# Mutating a minibinder against a bacterial ribonuclease domain

The target was a ribonuclease domain-containing protein from Gammaproteobacteria.

Target sequence: MKKFLLILLVLAGIYHFQGSNLSDSFNGGSQQAVTQQSDSLPQHLSAQERELQKTLLRIRDNGPFPYDRDGITFHNRERLLPIKPSGYYREYTVDTPGLPHRGPRRVVTGGNPPDVYYYTEDHYSSFRIISGAQ

Starting binder sequence: QPEPLSLDEYYKKMKTEGPEPALEQFFEYPAPGEDLEDAFIHLFARASKKDQPKLDELYEKLKQ

Predicted starting complex, target first:
């Protein structure tokens, strides 16, 4: 218990640095030239795209899944996805190689069997629609 | 007398009261079966790219 409180204080210190002093300098246009307006696309699948495709294949094949929490109900707490009855959405992990945890990437399916797929790279802060595995 | 938090309640508390009170309550009094890894990842995903490696080191210590 007290070790948790100490660890939370360290996390709060890290979060404070991100939130209060430097927040405007890391994303978007605040750095003035970080985002390129380029039409050149990757000529091959990125490592991230390969991990996404692996997850989509596991969903199509109904497993096996690498994590116990794969396939559990996604609750749509932020209401960013269409409002549906409880149990309509399920979530699945998309690995980010090199992390000591499951990372922030997920596929969220709707329907049973799935008829819609959403992808988040930021632990449910934003989604885009994707296609299922072929 | 903090109440045990579900993951839903943790996320709502983060939005309304900020991440520090929510994490403190969630990790001290988690509802049975709740995923502490997801709570950590939620914070991790919102941290800067510069801070994310530091959070990963802390996560390794939490797993001990």
């Amino acid at each position: 218990m007290k070790k948790f409180l100490l660890i939370l204080l360290v996390l709060a210190g890290i979060y404070h640095f991100q939130g209060s002093n430097l927040s405007d300098s890391f994303n978007g246009g605040s750095q003035q030239a970080v985002t390129q307006q380029s039409d050149s696309l990757p000529q091959h699948l990125s490592a991230q795209e390969r991990e996404l495709q692996k997850t989509l294949l596991r969903i199509r094949d109904n497993g096996p899944f690498p994590y116990d929490r794969d396939g559990i109900t996604f609750h749509n707490r932020e209401r960013l996805l269409p409002i549906k009855p409880s149990g309509y959405y399920r979530e699945y992990t998309v690995d980010t190689p090199g992390l000591p945890h499951r990372g922030p990437r997920r596929v969220v399916t709707g329907g049973n069997p799935p008829d819609v797929y959403y992808y988040t790279e930021d632990h449910y802060s934003s989604f885009r629609i994707i296609s299922g595995a072929q | 007398q903090p109440e045990p938090l579900s993951l839903d309640e943790y996320y709502k508390k983060m939005k309304t009261e900020g991440p520090e009170p929510a994490l403190e309550q969630f990790f001290e009094y988690p509802a049975p079966g709740e995923d502490l890894e997801d709570a950590f990842i939620h914070l991790f995903a919102r941290a800067s790219k510069k801070d994310q490696p530091k959070l990963d080191e802390l996560y390794e210590k939490l797993k001990q």

All structures and binding outcomes described here were predicted by computer rather than measured.

## Trial 1: Glu24Asp and Tyr59Phe

In the starting binder, Glu24 lay against target Leu5 and Leu8, and Tyr59 against target Pro100 and His101. Shortening the first and removing the hydroxyl from the second gave a predicted loss, so the starting design remained the current lead.

The binder shifted, and Asp24 made no lasting contact, while Phe59 kept both neighbors. Either the reduced reach or the missing hydroxyl could have been responsible.

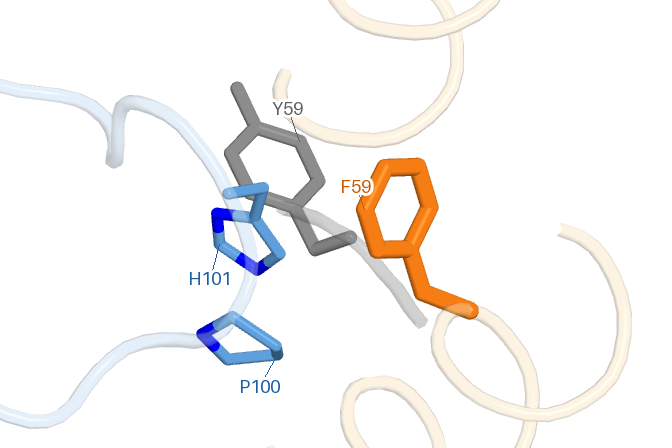
Tyr59Phe beside target Pro100 and His101, with the old binder overlaid on the new pose, the old side chain gray, the new one orange and target residues blue. Each close-up shows one of several predicted models, with close polar atoms joined by dashes; the text goes by what most predictions agree on, which may be fewer bonds.

## Trial 2: Leu7Gln and Glu37Asp

Binder Leu7 had no regular partner, whereas Glu37, on helix 3, rested against target His101 and Arg102, forming a salt bridge and a backbone hydrogen bond with the arginine. With both mutations, computed binding went down.

The binder moved, neither new residue engaged the target, and binder Asp35 lost its bridge to target Arg102. Aspartate, one methylene shorter than glutamate, probably could not reach from position 37.

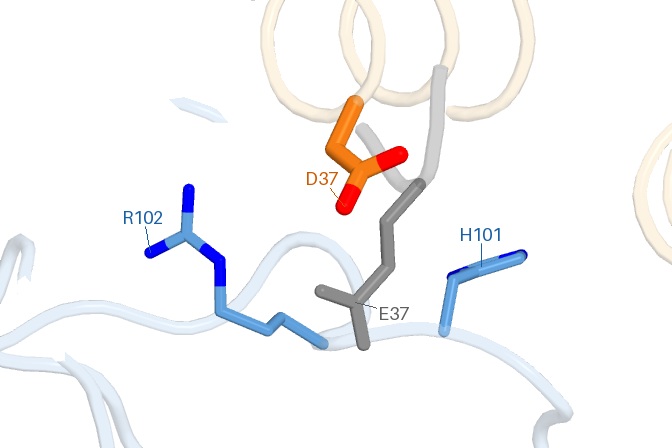
Glu37Asp with target His101 and Arg102.

## Trial 3: Glu20Asp and Asp38His

Binder Glu20 touched target Ala12, and binder Asp38, on helix 3, formed salt bridges with target Arg102 and Arg106. Replacing them was predicted to be severely damaging.

The binder could no longer be placed reliably. Histidine is mostly neutral, so losing the negative charge between the arginines was a plausible cause, although Glu20Asp may have contributed.

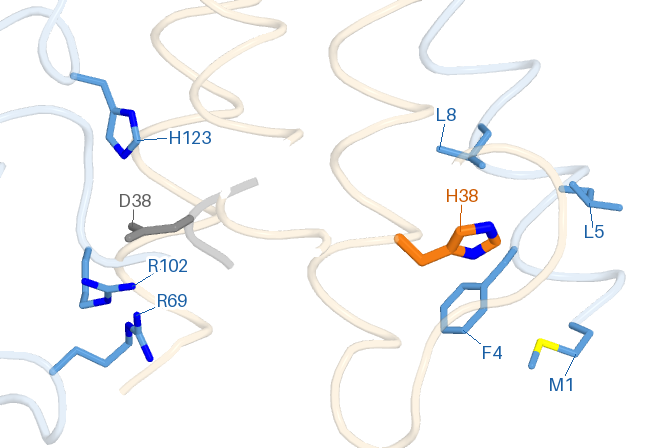
Asp38His, superimposed on the earlier pose, among target residues including Arg69, Arg102 and His123.

## Trial 4: Asp8Ala and Glu60Met

Asp8, on binder helix 1, formed a salt bridge with target Arg77, while Glu60, on helix 4, leaned on target Pro100. The variant outperformed the starting design in silico and became the current lead.

Ala8 made no steady contact, and Met60 stayed on the proline. The binder repositioned: its Asp38 now lay against target Arg69 and its Arg46 hydrogen-bonded to the backbone of target His123, though its Asp35 lost its salt bridges. Methionine may have suited the nonpolar proline ring better, but neither mutation was tested alone.

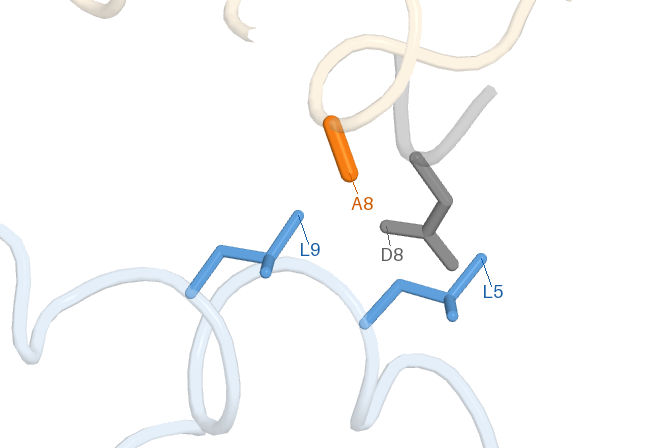
Asp8Ala with target Leu5 and Leu9, the old binder overlaid on the new pose.

## Trial 5: Asp38Glu and His42Phe

On binder helix 3, Asp38 paired with target Arg69, Arg102 and Arg106, while His42 only grazed target His123. The mutations were computed to be favorable, and both joined the current lead.

Glu38 bridged target Arg102 and Arg106, still touched Arg69, and added a hydrogen bond to His123, against which binder Phe42 also settled. This fuller engagement of the histidine apparently outweighed Glu38's closeness to the negative target Glu91 and a lost salt bridge between binder Arg46 and target Glu78.

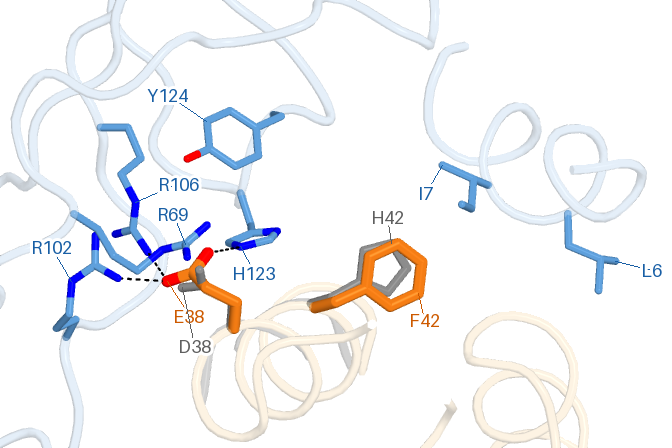
Asp38Glu and His42Phe among target residues including Arg69, Arg102, Arg106 and His123.

## Trial 6: Ile41Val and Asp56His

Binder Ile41, on helix 3, nestled among target His101, Arg102, Gly103, Pro104 and His123. Binder Asp56, on helix 4, touched target Pro100 and hydrogen-bonded to His101. Mutating both brought a large predicted loss.

No dependable binding arrangement emerged. Valine may have underfilled the space isoleucine occupied, or the bulkier histidine may have disrupted the hydrogen bond.

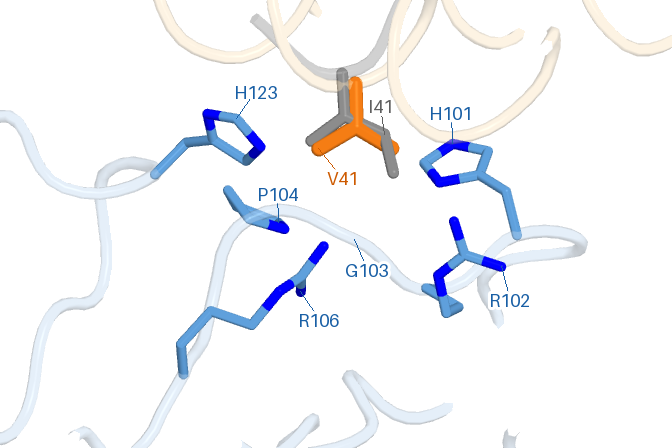
Ile41Val with target His101 through Pro104, Arg106 and His123.

## Trial 7: Asp35Leu and Arg46His

Asp35, in a binder loop, by now only brushed target Arg69. Binder Arg46 hydrogen-bonded to target Ser125 and the backbone of His123. The variant underperformed the current lead in silico by a wide margin.

Its placement was too uncertain to read contacts from. Histidine probably lacked the reach for arginine's hydrogen bonds, and removing an acid near the target's arginines may have added to the cost.

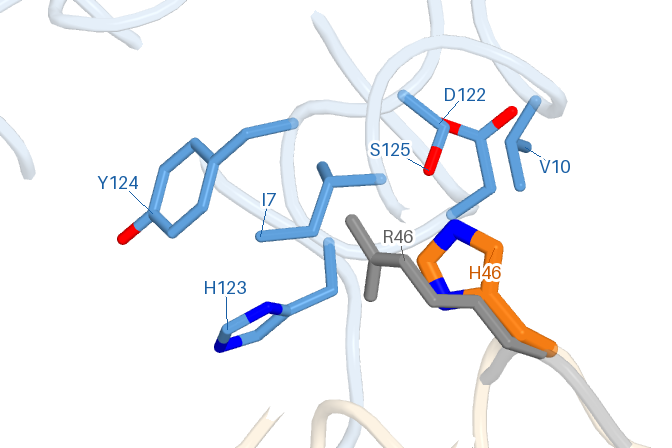
Arg46His, superimposed on the earlier pose, near target Asp122 through Ser125.

## Trial 8: Phe42Val and Asp56Thr

Binder Phe42 lay against target His123, and binder Asp56 met target Pro100 and His101. Exchanging them for valine and threonine was computed to be unfavorable.

Thr56 kept the hydrogen bond to target His101, but Val42 scarcely reached His123. Binder Arg46 lost its hydrogen bonds and binder Ile41 lost contact with target His101, although binder Asp35 regained a bridge to target Arg69. Removal of the aromatic ring seemed the likelier cause.

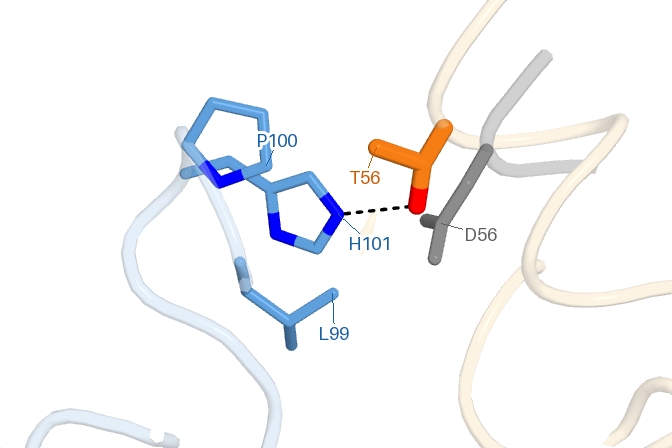
Asp56Thr beside target Leu99, Pro100 and His101.

## Trial 9: Glu9Asp and Ile41Tyr

Glu9, on binder helix 1, had no lasting target contact, while Ile41 sat between the target's His101 to Pro104 loop and His123. Computed binding went down sharply with these mutations.

No trustworthy complex was predicted. Tyrosine was probably too large or too polar for this close-fitting site, though its effect was not isolated.

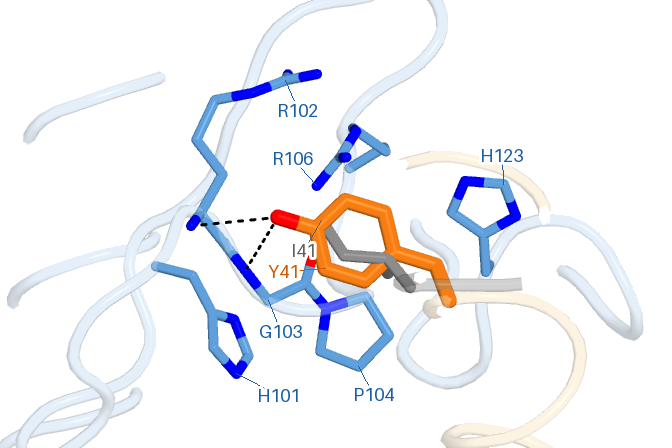
Ile41Tyr with target His101 through Pro104, Arg106 and His123.

## Trial 10: Glu37Asp and Phe42Arg

Binder Glu37 touched target His101 and Arg102 and hydrogen-bonded to the latter's backbone, while binder Phe42 covered target His123. This pair of mutations was computed to be strongly unfavorable.

The binder shifted, Asp37 again disengaged, and Arg42 only skimmed target His123, whose backbone lost its bond to binder Arg46. The shorter acid likely fell short as in trial 2, and a positive charge may have been unwelcome near an arginine-rich surface.

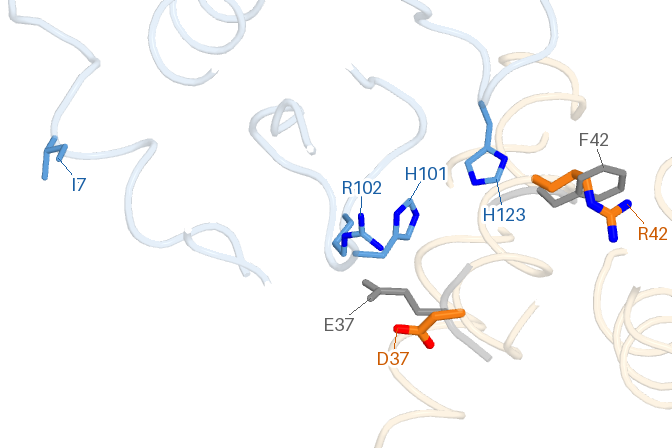
Glu37Asp and Phe42Arg with target Ile7, His101, Arg102 and His123.

## Trial 11: Glu38Asp and Phe44Asn

Binder Glu38 engaged target Arg69, Arg102, Arg106 and His123, and Phe44, also on helix 3, rested on target Leu99, His101 and Pro104. The mutations produced a heavy predicted loss.

Asp38 bridged target Arg69 and Arg102 but missed Arg106 and His123, and Asn44 made only glancing contact with target His101. The shorter reach at position 38 may explain part of the loss, but the two effects could not be separated.

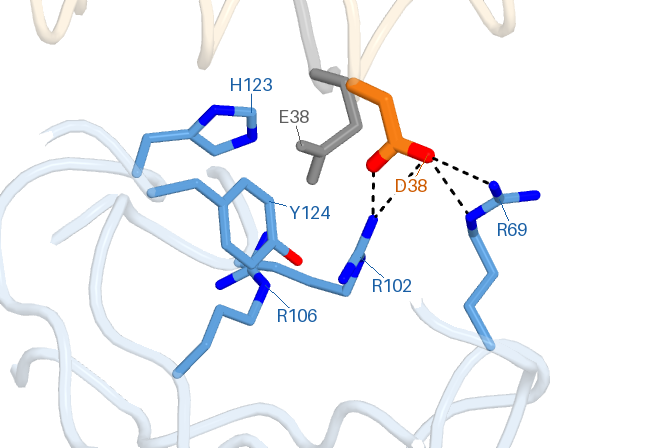
Glu38Asp with target Arg69, Arg102, Arg106, His123 and Tyr124.

## Trial 12: Phe40Lys and Phe44Arg

Both binder phenylalanines touched target His101, with Phe44 also reaching target Leu99 and Pro104. Making them basic was predicted to be highly damaging.

The binder found no convincing position. The added positive charges may have been repelled by the nearby target arginines, or the ring at position 40 may have been needed against His101.

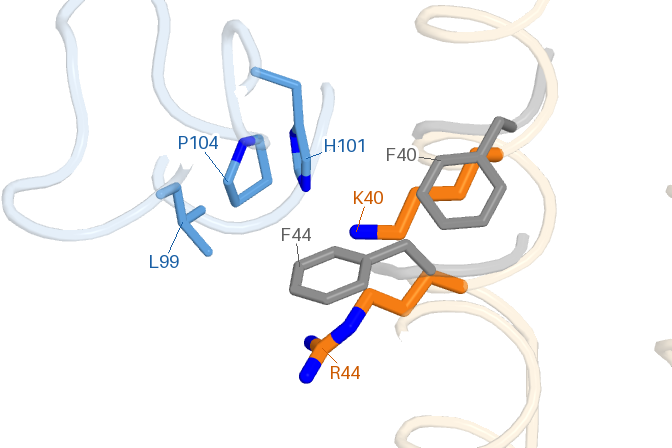
Phe40Lys and Phe44Arg beside target Leu99, His101 and Pro104.

## Trial 13: Ser6Gln and Glu38His

Ser6, in a binder loop, had no regular partner, whereas Glu38 bridged target Arg102 and Arg106 and hydrogen-bonded to His123. Computed binding fell steeply when both were replaced.

As in trial 3, histidine at position 38 came with an unresolved binding mode. Seeing this alongside two different companion mutations strengthened the inference that the position needed an acid.

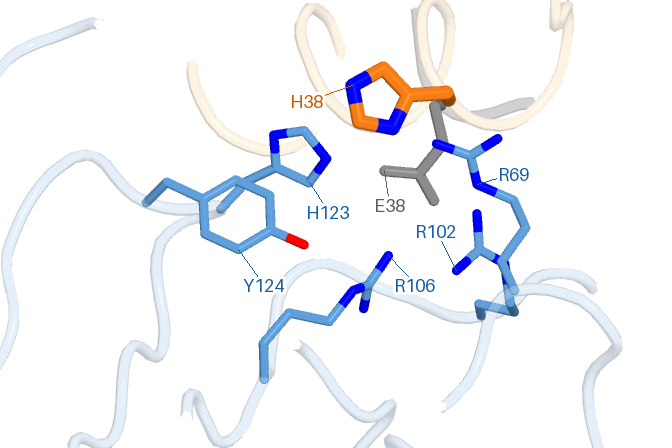
Glu38His with target Arg69, Arg102, Arg106, His123 and Tyr124.

## Trial 14: Phe26Leu and Phe44Ser

Phe26, on binder helix 2, made no steady target contact, while Phe44 lay on target Leu99, His101 and Pro104. Removing both rings gave a predicted gain, and the variant became the current lead.

Neither new side chain engaged the target. The binder shifted, and its Glu38 no longer sat close to target Glu91. Relief of that repulsion may have helped, but the contacts did not reveal which mutation mattered.

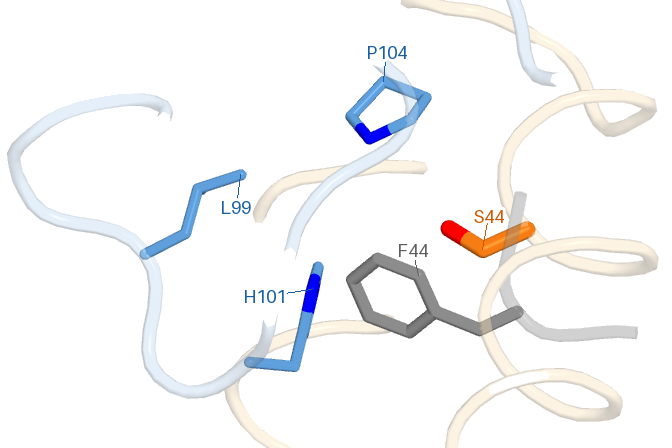
Phe44Ser with target Leu99, His101 and Pro104.

## Trial 15: Pro19Val and Ser44Phe

Neither Pro19, on binder helix 2, nor Ser44 had a lasting target partner. Introducing valine and restoring phenylalanine was predicted to be tolerated, with essentially no change, so the current lead was retained.

The binder moved and Phe44 recovered its former contacts. Binder Glu34 gained a salt bridge to target Arg77, but binder Glu38 again approached target Glu91. These effects may have canceled, suggesting that the ring offered little net benefit, unless Pro19Val masked it.

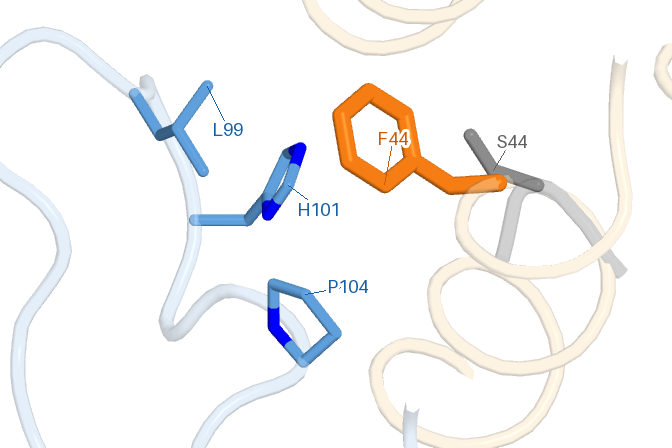
Ser44Phe with target Leu99, His101 and Pro104.

## Trial 16: Pro19Val and Lys50Glu

Binder Pro19 and Lys50, the latter on helix 4, both lacked steady target contacts. The double mutant underperformed in silico.

The binder shifted, but neither replacement found a partner, so the contacts left this result unexplained.

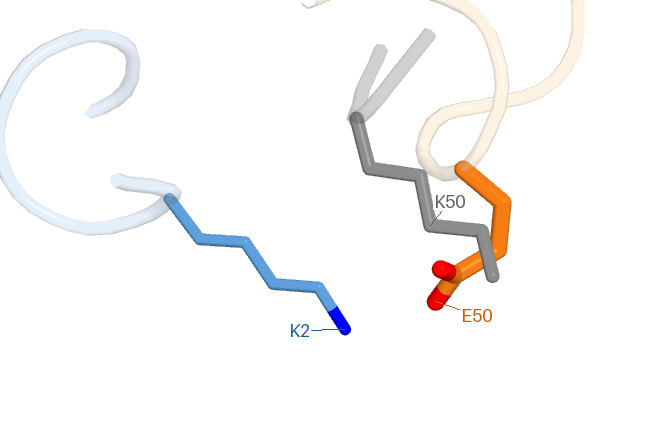
Lys50Glu with target Lys2, the old binder overlaid on the new pose.

## Trial 17: Ile41Trp and Asp56Tyr

Binder Ile41 fitted against target His101 through Pro104 and His123, and binder Asp56 touched target Pro100 and hydrogen-bonded to His101. Large aromatics at both positions were computed to be very unfavorable.

The complex could not be modeled with confidence. Crowding was a likely reason, consistent with the earlier tyrosine at position 41.

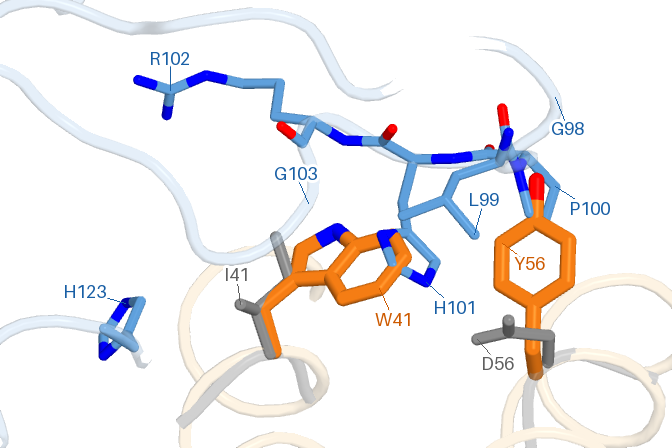
Ile41Trp and Asp56Tyr, superimposed on the earlier pose, with target Gly98 through Gly103 and His123.

## The final design and what the target wants

The best design came from trial 14 and carried Asp8Ala, Phe26Leu, Asp38Glu, His42Phe, Phe44Ser and Glu60Met. It far outperformed the starting binder in silico, with a confidently predicted interface.

Final binder sequence: QPEPLSLAEYYKKMKTEGPEPALEQLFEYPAPGEDLEEAFIFLSARASKKDQPKLDELYMKLKQ

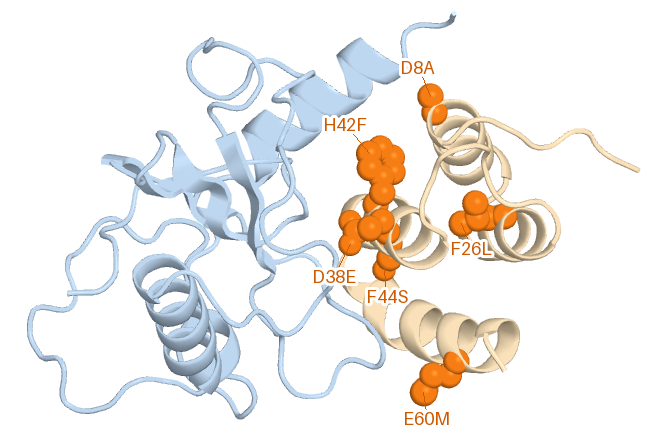
The final complex, with the target pale blue, the binder pale orange and side chains that differ from the start as orange spheres.

The predictions favored a binder whose helix 3 brought long acidic side chains to the target's arginines: Glu37 to reach the backbone of target Arg102, and Glu38 to bridge target Arg102 and Arg106 while hydrogen-bonding to His123. Beside these, they favored a medium-sized hydrophobic Ile41 against the target's His101 to Pro104 loop, aromatic Phe40 and Phe42 against target His101 and His123 respectively, and a long hydrogen-bond donor, Arg46, for target His123 and Ser125. On binder helix 4, Asp56 supplied a hydrogen bond to target His101, while Tyr59 and Met60 offered nonpolar surface to target Pro100. Binder position 44 did not appear to need a large side chain.

Because mutations came in pairs, the warnings are inferences. The predictions disfavored binders with shorter acids at 37 or 38, histidine at 38 or 46, a smaller or much bulkier residue at 41, valine at 42, bulky rings at 56, or new positive charges at 40, 42 and 44.